The target is a putative quinol monooxygenase from Fundidesulfovibrio.

Target sequence: MPQVTVVATLVAKKGCDQELEKLLRGLVGHSRKDEGCVQYDLHRGIEEPRAYVFYEIWESMELLQKHSKTPHLEALQRDGAALIESRDIKVLEKIA

Starting binder: QSEKEIIEELKEKQKELIESGKIKSFYKNKDKEKDGYEAYRMMERGGITDPEEAAEFYLRIMNQ

The two are predicted to dock like this:
């Protein structure tokens, strides 16, 4: 199975960026230990500092699926929902 | 099973997962047909054979 890239943009509600960042930083440590995680990096927007971007590489779609069921990802969905203004998640195949 | 039939099953499984509360999730798109199609694309490209697993995967990833 080919590697899969994920680019996940999460924009914090006004006033919620510090709390969201704390949750997202915790998620990095857990996700990097998940089977098949090749890269899992968190970025904060320079021009829009309420924007947070994960850049992820997984060994396969199957291992990304396994990651999607982990308690730490479920915790982000549970604890982060009230903090997030918008989401844009792209699941991508590297072609060049 | 045709692509159209699979997409309808994915839409049904997405509805069931959301309504049951198994996943605290929302539809990503206003057009639920688009959510079904996107889940189908992930199902196909991921080699997932169970529509319920594909629907769950899509909802978990897209609503993190």
């Amino acid at each position: 199975m080919p590697q899969v890239t994920v680019v996940a943009t999460l924009v914090a509600k006004k006033g919620c960026d510090q709390e969201l960042e704390k949750l997202l930083r915790g998620l990095v440590g857990h996700s990097r230990k998940d089977e098949g995680c090749v890269q899992y990096d968190l970025h904060r927007g320079i021009e829009e500092p309420r924007a947070y971007v994960f850049y992820e590489i997984w060994e396969s779609m199957e291992l990304l699926q396994k990651h999607s069921k982990t308690p730490h990802l479920e915790a982000l969905q549970r604890d982060g929902a009230a903090l997030i203004e918008s989401r844009d998640i792209k699941v991508l195949e590297k072609i060049a | 099973q045709s692509e159209k039939e699979i997409i309808e099953e994915l839409k049904e499984k997405q509805k069931e997962l959301i309504e049951s509360g198994k996943i605290k999730s929302f539809y990503k798109n206003k057009d639920k047909e688009k959510d079904g199609y996107e889940a189908y694309r992930m199902m196909e490209r991921g080699g997932i054979t169970d529509p319920e697993e594909a629907a769950e995967f899509y909802l978990r990833i897209m609503n993190q």

Every structure and outcome here is computed, from predicted complexes and their interface scores, and none is confirmed by experiment.

Problem: What does F57W do in the binder's third helix?

Solution: It is predicted to be highly damaging. Phe57 rests against the target's Met61, Leu64, Gln65 and Ser68, whereas with Trp57 the binder cannot be placed reliably. The larger ring probably does not fit against this target helix, and Phe57 stays.

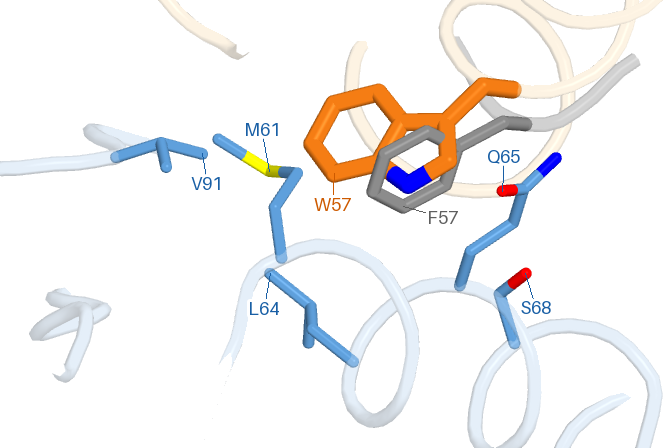
F57W beside target Met61, Leu64, Gln65 and Ser68, with the old side chain gray, the new one orange and target residues blue. Here and below, any dashes link polar atoms that lie close in one sampled model; the text counts only contacts that most of the models share.

Problem: How does the binder fare with E12K in its first helix and K30F and N63L in its loops?

Solution: The mutant is inferior to the start by the score and is dropped. Positions 12 and 30 have no lasting target contact before or after. Asn63 grazes target Gln77 and Arg87, and Leu63 only Arg87. Binder Lys22 gains a salt bridge to target Glu74, but binder Arg45 loses its own to Glu93. No single edit can be blamed.

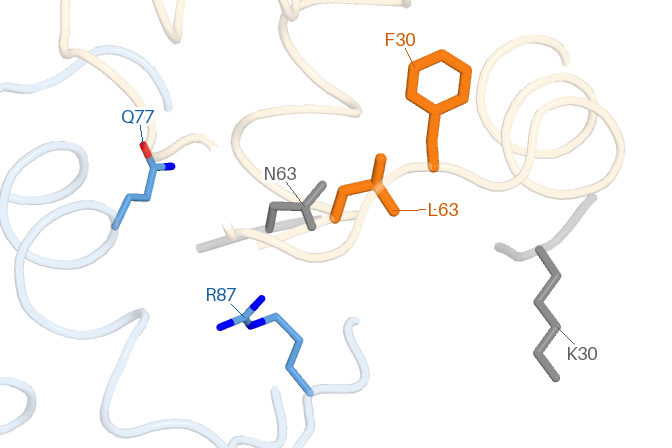
N63L and K30F, with target Gln77 and Arg87.

Problem: What follows from shortening a binder loop side chain with I23V?

Solution: The edit is predicted to be tolerated, leaving the design about level with the start. Neither isoleucine nor valine holds a contact with the target, so the missing carbon appears to matter little here. The starting design is retained.

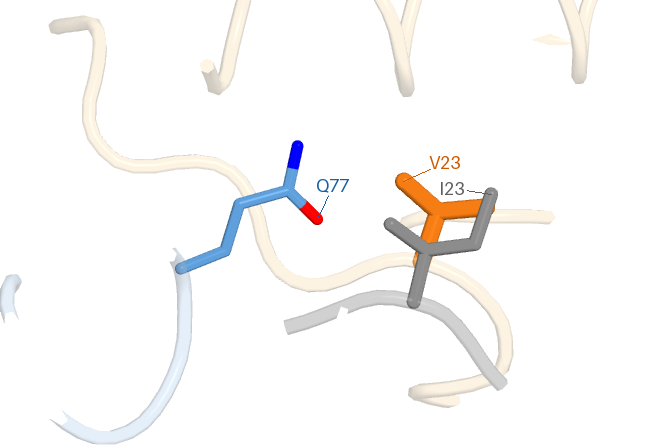
I23V, with target Gln77.

Problem: What happens when R45K and G46F in the binder's second helix join Q64Y at its C-terminus?

Solution: Together they are predicted to be harmful, and none is kept. Tyr64 reaches beyond Gln64's partner, target Leu73, to Ala8, Phe54, Leu76 and Ile89, and hydrogen-bonds to Tyr40 and Glu56. Binder Phe46 lies against target Met61, Val91 and Leu92. However, Lys45 only brushes target Glu93, where the longer Arg45 makes a salt bridge. That loss may contribute, and added contacts evidently do not ensure a better design.

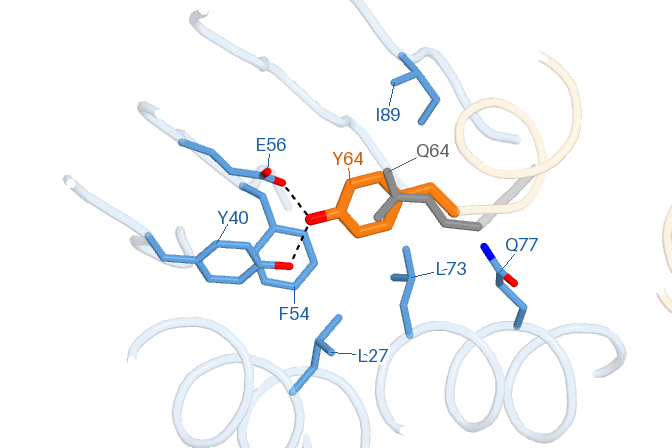
Q64Y among target Tyr40, Phe54, Glu56, Leu73 and Ile89.

Problem: How does I48V, in the loop after the binder's second helix, compare with the start?

Solution: By the score it is inferior. Ile48 leans on target Gln65, which the shorter valine scarcely reaches. The extra carbon seems to supply useful packing, so Ile48 remains.

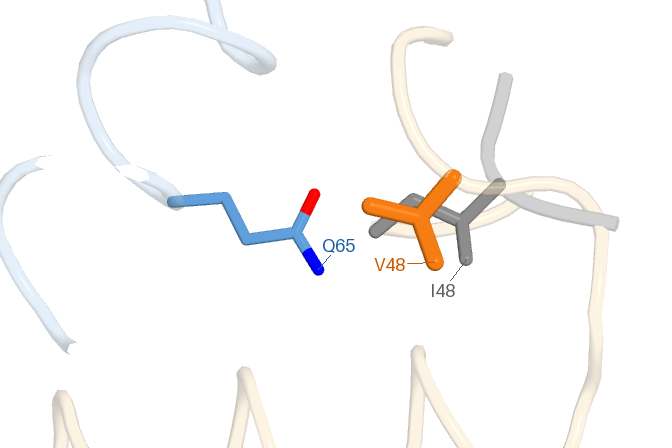
I48V beside target Gln65.

Problem: What comes of combining E12K, G46S and Q64F in the binder?

Solution: This mutant is predicted to be advantageous and becomes the best design so far. Phe64 keeps the backbone hydrogen bond to target Arg87 and settles among Ala8, Leu27, Phe54, Leu73, Leu76 and Ile89, a hydrophobic pocket that should suit a phenyl ring better than glutamine's amide. Ser46 packs against target Met61, which glycine hardly meets, while Lys12 has no stable partner. Binder Met42 also gains target Met61 and Val91, and binder Phe26 a backbone hydrogen bond to Arg87. Pocket filling is a plausible cause, but the edits are not separated, and all three carry forward.

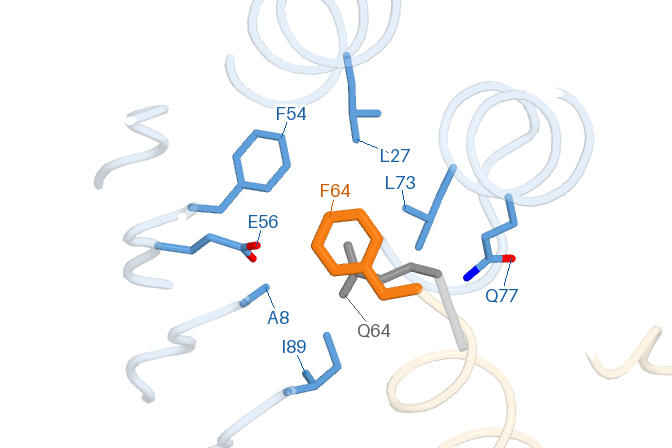
Q64F among target Ala8, Leu27, Phe54, Leu73 and Ile89.

Problem: What is the effect of E53L in the binder's third helix?

Solution: It is predicted to be very harmful and is discarded. Glu53 hydrogen-bonds to target Gln65, and with Leu53 no dependable complex emerges. Leucine's side chain cannot make that bond, which may help position the helix.

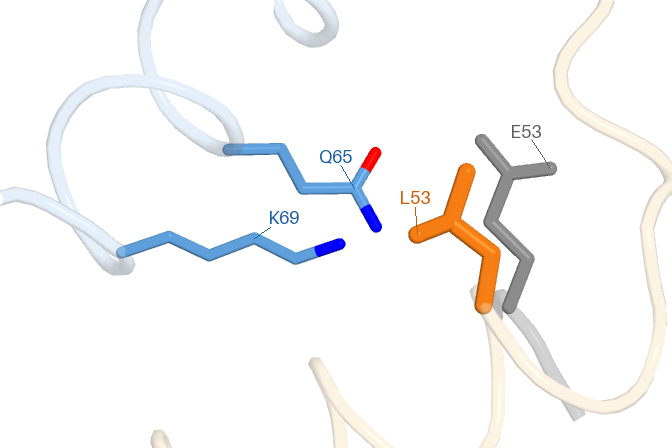
E53L near target Gln65 and Lys69.

Problem: How does the binder respond to the loop edit F26I together with S46G and F57Y?

Solution: The mutant is far inferior by the score, and its placement becomes uncertain. In the best design so far, Phe26 covers target Gln77, Arg78 and Ala81, Ser46 meets Met61, and Phe57 sits on Met61, Leu64 and Gln65. All these patches change at once, so this rejected mutant cannot show which matters most.

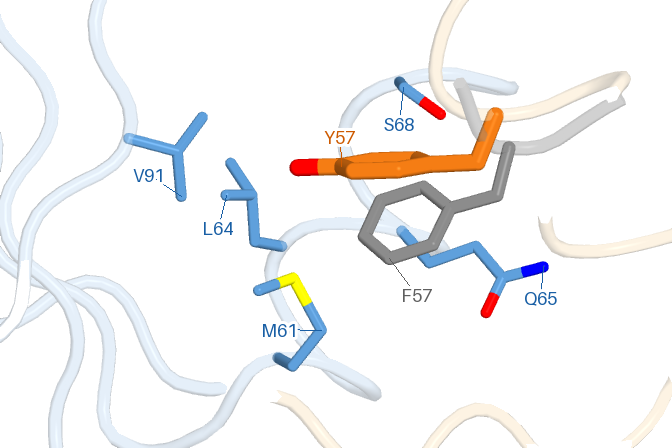
F57Y, with target Met61, Leu64, Gln65 and Ser68.

Problem: What about F26M with the binder's third-helix edits F57T and R60Q?

Solution: The set is predicted to be severely damaging and is not adopted. No trustworthy binding arrangement remains. The rings at 26 and 57 are gone, as is Arg60, which lies along target Ser68 and Lys69 and forms a salt bridge with Glu74. Lost aromatic packing and lost charge could both contribute.

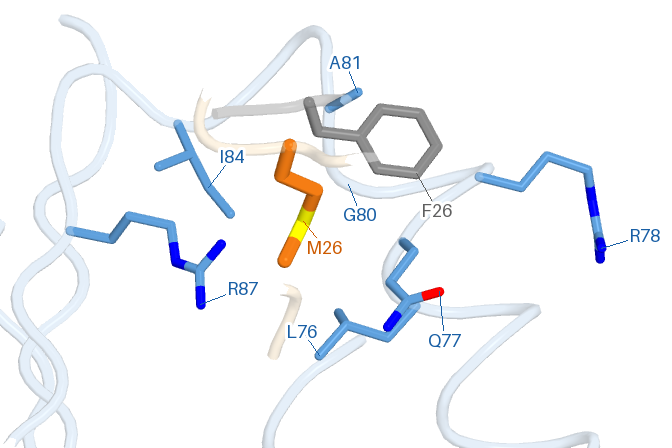
F26M near target Gln77, Arg78, Ala81 and Arg87.

Problem: What does the binder edit F57Y do alone?

Solution: It is predicted to be very harmful. Phe57's fit against target Met61, Leu64 and Gln65 gives way to an unreliable complex, so this edit could by itself account for the earlier mutant containing it. As tryptophan fares similarly, the site seems to have little room for added bulk or polarity. Phe57 is kept.

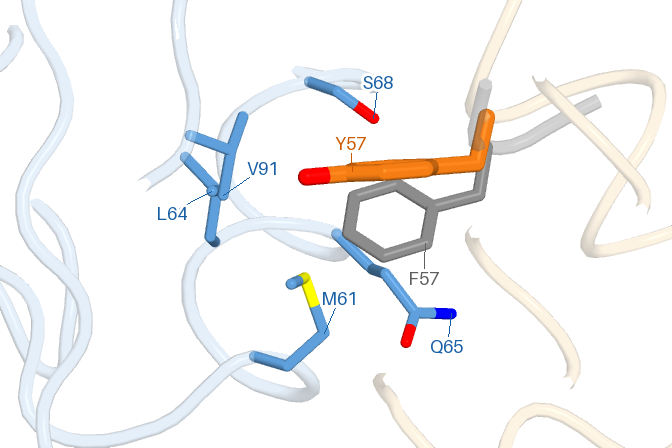
F57Y beside target Met61, Leu64, Gln65 and Val91.

Problem: Where do F26K, E53D and N63L leave the binder?

Solution: They leave it far inferior by the score and are set aside. Lys26 loses the ring's hold on target Gln77, Arg78 and Ala81. The shorter Asp53 only skims target Gln65 instead of hydrogen-bonding, and Leu63 loses asparagine's faint touch on Gln77. Binder Met42's packing and Arg45's salt bridge also vanish, so the cause may be shared.

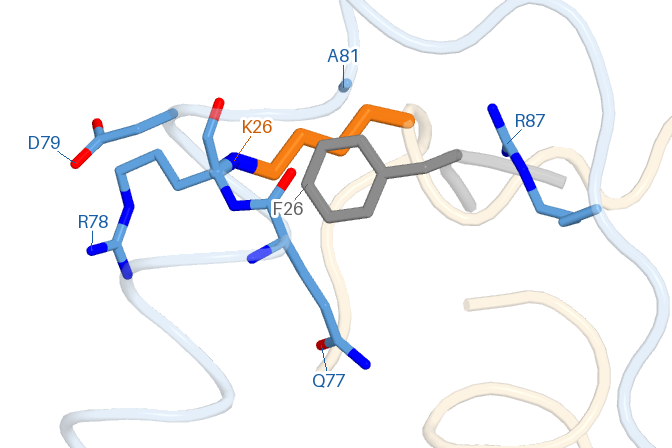
F26K, with target Gln77, Arg78, Ala81 and Arg87.

Problem: What does I23V do now that the binder carries Lys12, Ser46 and Phe64?

Solution: Here it is predicted to be helpful, and it joins the best design so far. Neither residue at 23 engages the target steadily. Elsewhere, a backbone hydrogen bond to target Arg87 passes from binder Phe26 to Met62, binder Phe64 gains packing with Gln77 and Arg87 while leaving Ala8, and binder Arg60 loses its salt bridge to Glu74. These mixed shifts do not clearly explain the gain, but an edit's effect can depend on the surrounding sequence.

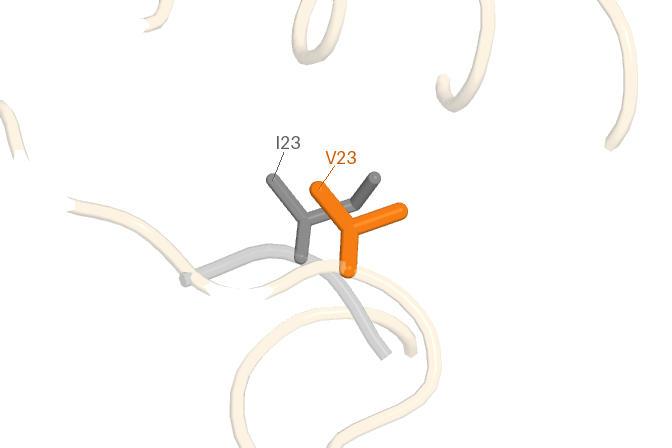
I23V, with no target residue near enough to draw.

Problem: How does S46R fare in the binder's second helix?

Solution: It is predicted to be strongly damaging, so Ser46 stays. Arg46 contacts target Val91 in place of Met61. Binder Met42 loses Val91, Arg45 loses its salt bridge to target Glu93, and Asn63 loses a backbone hydrogen bond to target Gln77. The long, charged side chain may dislodge its neighbours.

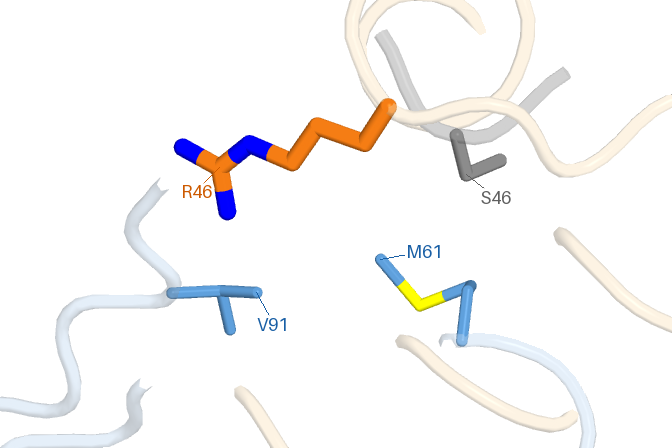
S46R near target Met61 and Val91, with the old binder overlaid on the new pose.

Problem: What happens with N63L alone, near the binder's C-terminus?

Solution: The mutant is far inferior by the score. Asn63 now packs against target Gln77 and makes a backbone hydrogen bond with it, while Leu63 holds no contact. Binder Tyr27 also leaves target Arg87, and the Arg45 salt bridge breaks, despite new contacts from binder Lys24 and Ile48. Asparagine may favor the local backbone shape, and it is retained.

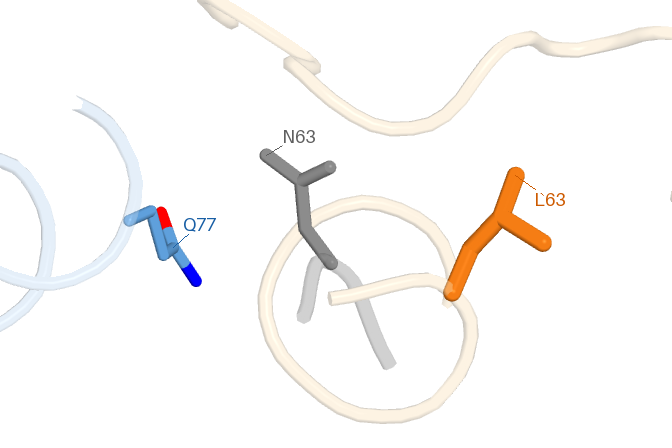
N63L beside target Gln77.

Problem: What results from making I48S, F57R and F64Y together in the binder?

Solution: The combination is predicted to be very harmful and is dropped. Ser48 loses a marginal contact with target Gln65. Arg57 hydrogen-bonds to Gln65 but gives up target Leu64, and binder Glu53 loses its own bond to Gln65. Tyr64 again bonds to target Tyr40 and Glu56, but without Phe64's backbone bond to Arg87. Binder Arg60 also comes close to target Lys69, where like charges may repel. The blame cannot be apportioned.

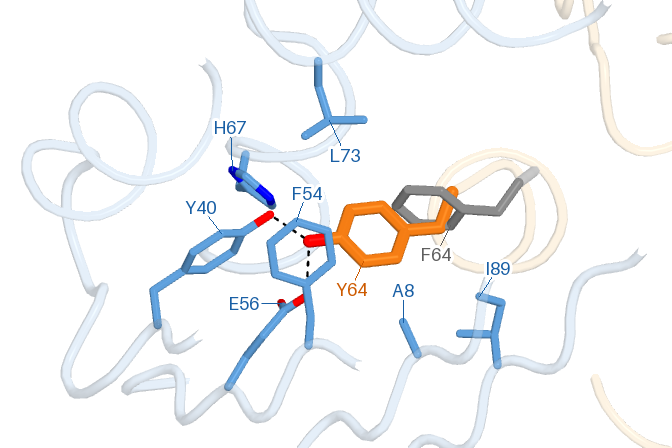
F64Y among target Tyr40, Phe54, Glu56 and Leu73, with the old binder overlaid on the new pose.

Problem: What does adding a hydroxyl through F26Y do in the binder's loop?

Solution: It is predicted to be advantageous and is carried forward. Tyr26 keeps the ring's contacts with target Gln77 and Arg78, adds Ala81 and Glu74, and hydrogen-bonds to Glu74. Binder Met62 loses its backbone bond to target Arg87. The hydroxyl probably suits this polar patch because it finds an acceptor while the ring stays packed.

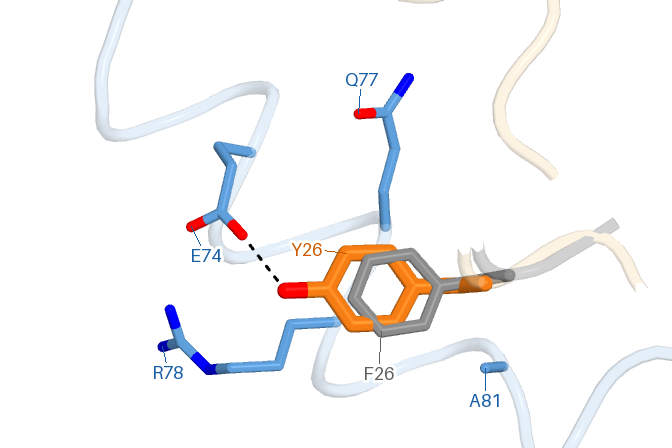
F26Y, with target Glu74, Gln77, Arg78 and Ala81.

Problem: How do the binder edits S46A, I61M and F64V compare with the best design so far?

Solution: By the score the mutant is far inferior, and it is not kept. Ala46 hardly reaches target Met61. At binder position 61, in the third helix, methionine keeps target Leu64 and Ser68 and adds Ile89. Val64 meets only target Leu73, giving up Leu10, Leu76, Gln77, Arg87 and Ile89. An underfilled pocket is a likely cause, though F64V is not tested alone.

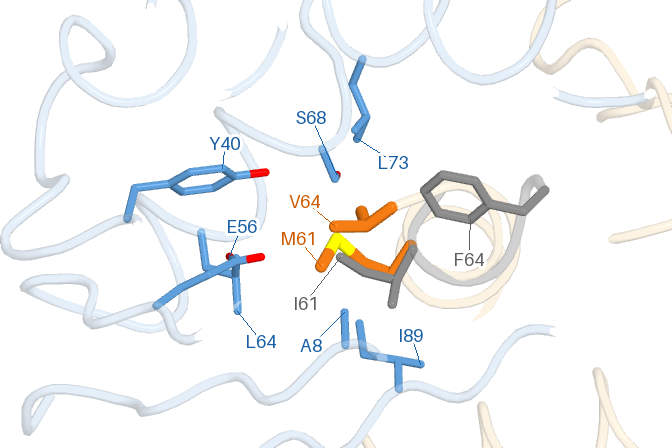
F64V and I61M near target Leu64, Ser68, Leu73 and Ile89, with the old binder overlaid on the new pose.

The best design overall carries E12K, I23V, F26Y, G46S and Q64F. It is far superior to the start by the score, and its interface is predicted with confidence.

Final binder: QSEKEIIEELKKKQKELIESGKVKSYYKNKDKEKDGYEAYRMMERSGITDPEEAAEFYLRIMNF

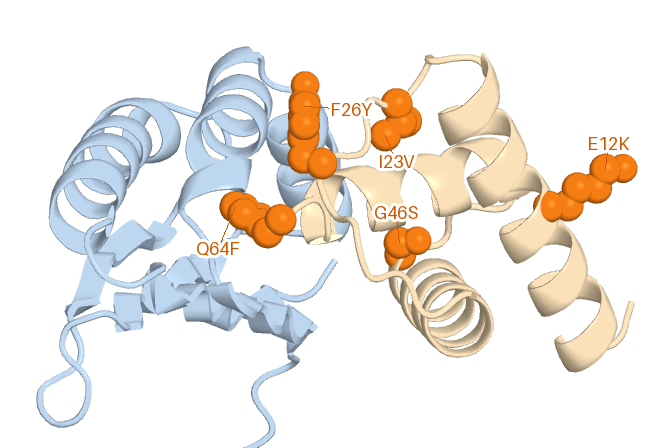
The final complex, with the target pale blue, the binder pale orange and side chains that differ from the start as orange spheres.

The predictions favor a binder with three aromatic residues, each matched to its site. Phe57 lies on the target helix bearing Met61, Leu64, Gln65 and Ser68. Tyr26 packs on target Gln77, Arg78 and Ala81 and bonds to Glu74. Phe64 sits among target Leu10, Leu76 and Ile89, although its support comes only from combined edits.

Around these, the predictions favor polar links from binder Glu53 to target Gln65, from Asn63 and Arg60 to target Gln77, and from Arg45 to target Glu93, a salt bridge missing in several inferior mutants. A small Ser46 suits target Met61, while binder Met42, Ile61 and Met62 add hydrophobic packing. They disfavor tryptophan or tyrosine at binder position 57, leucine at 53 or 63, arginine at 46 and valine at 48. Mutants that remove the ring at 26, or put tyrosine or valine at 64, also fare worse, though always alongside other edits.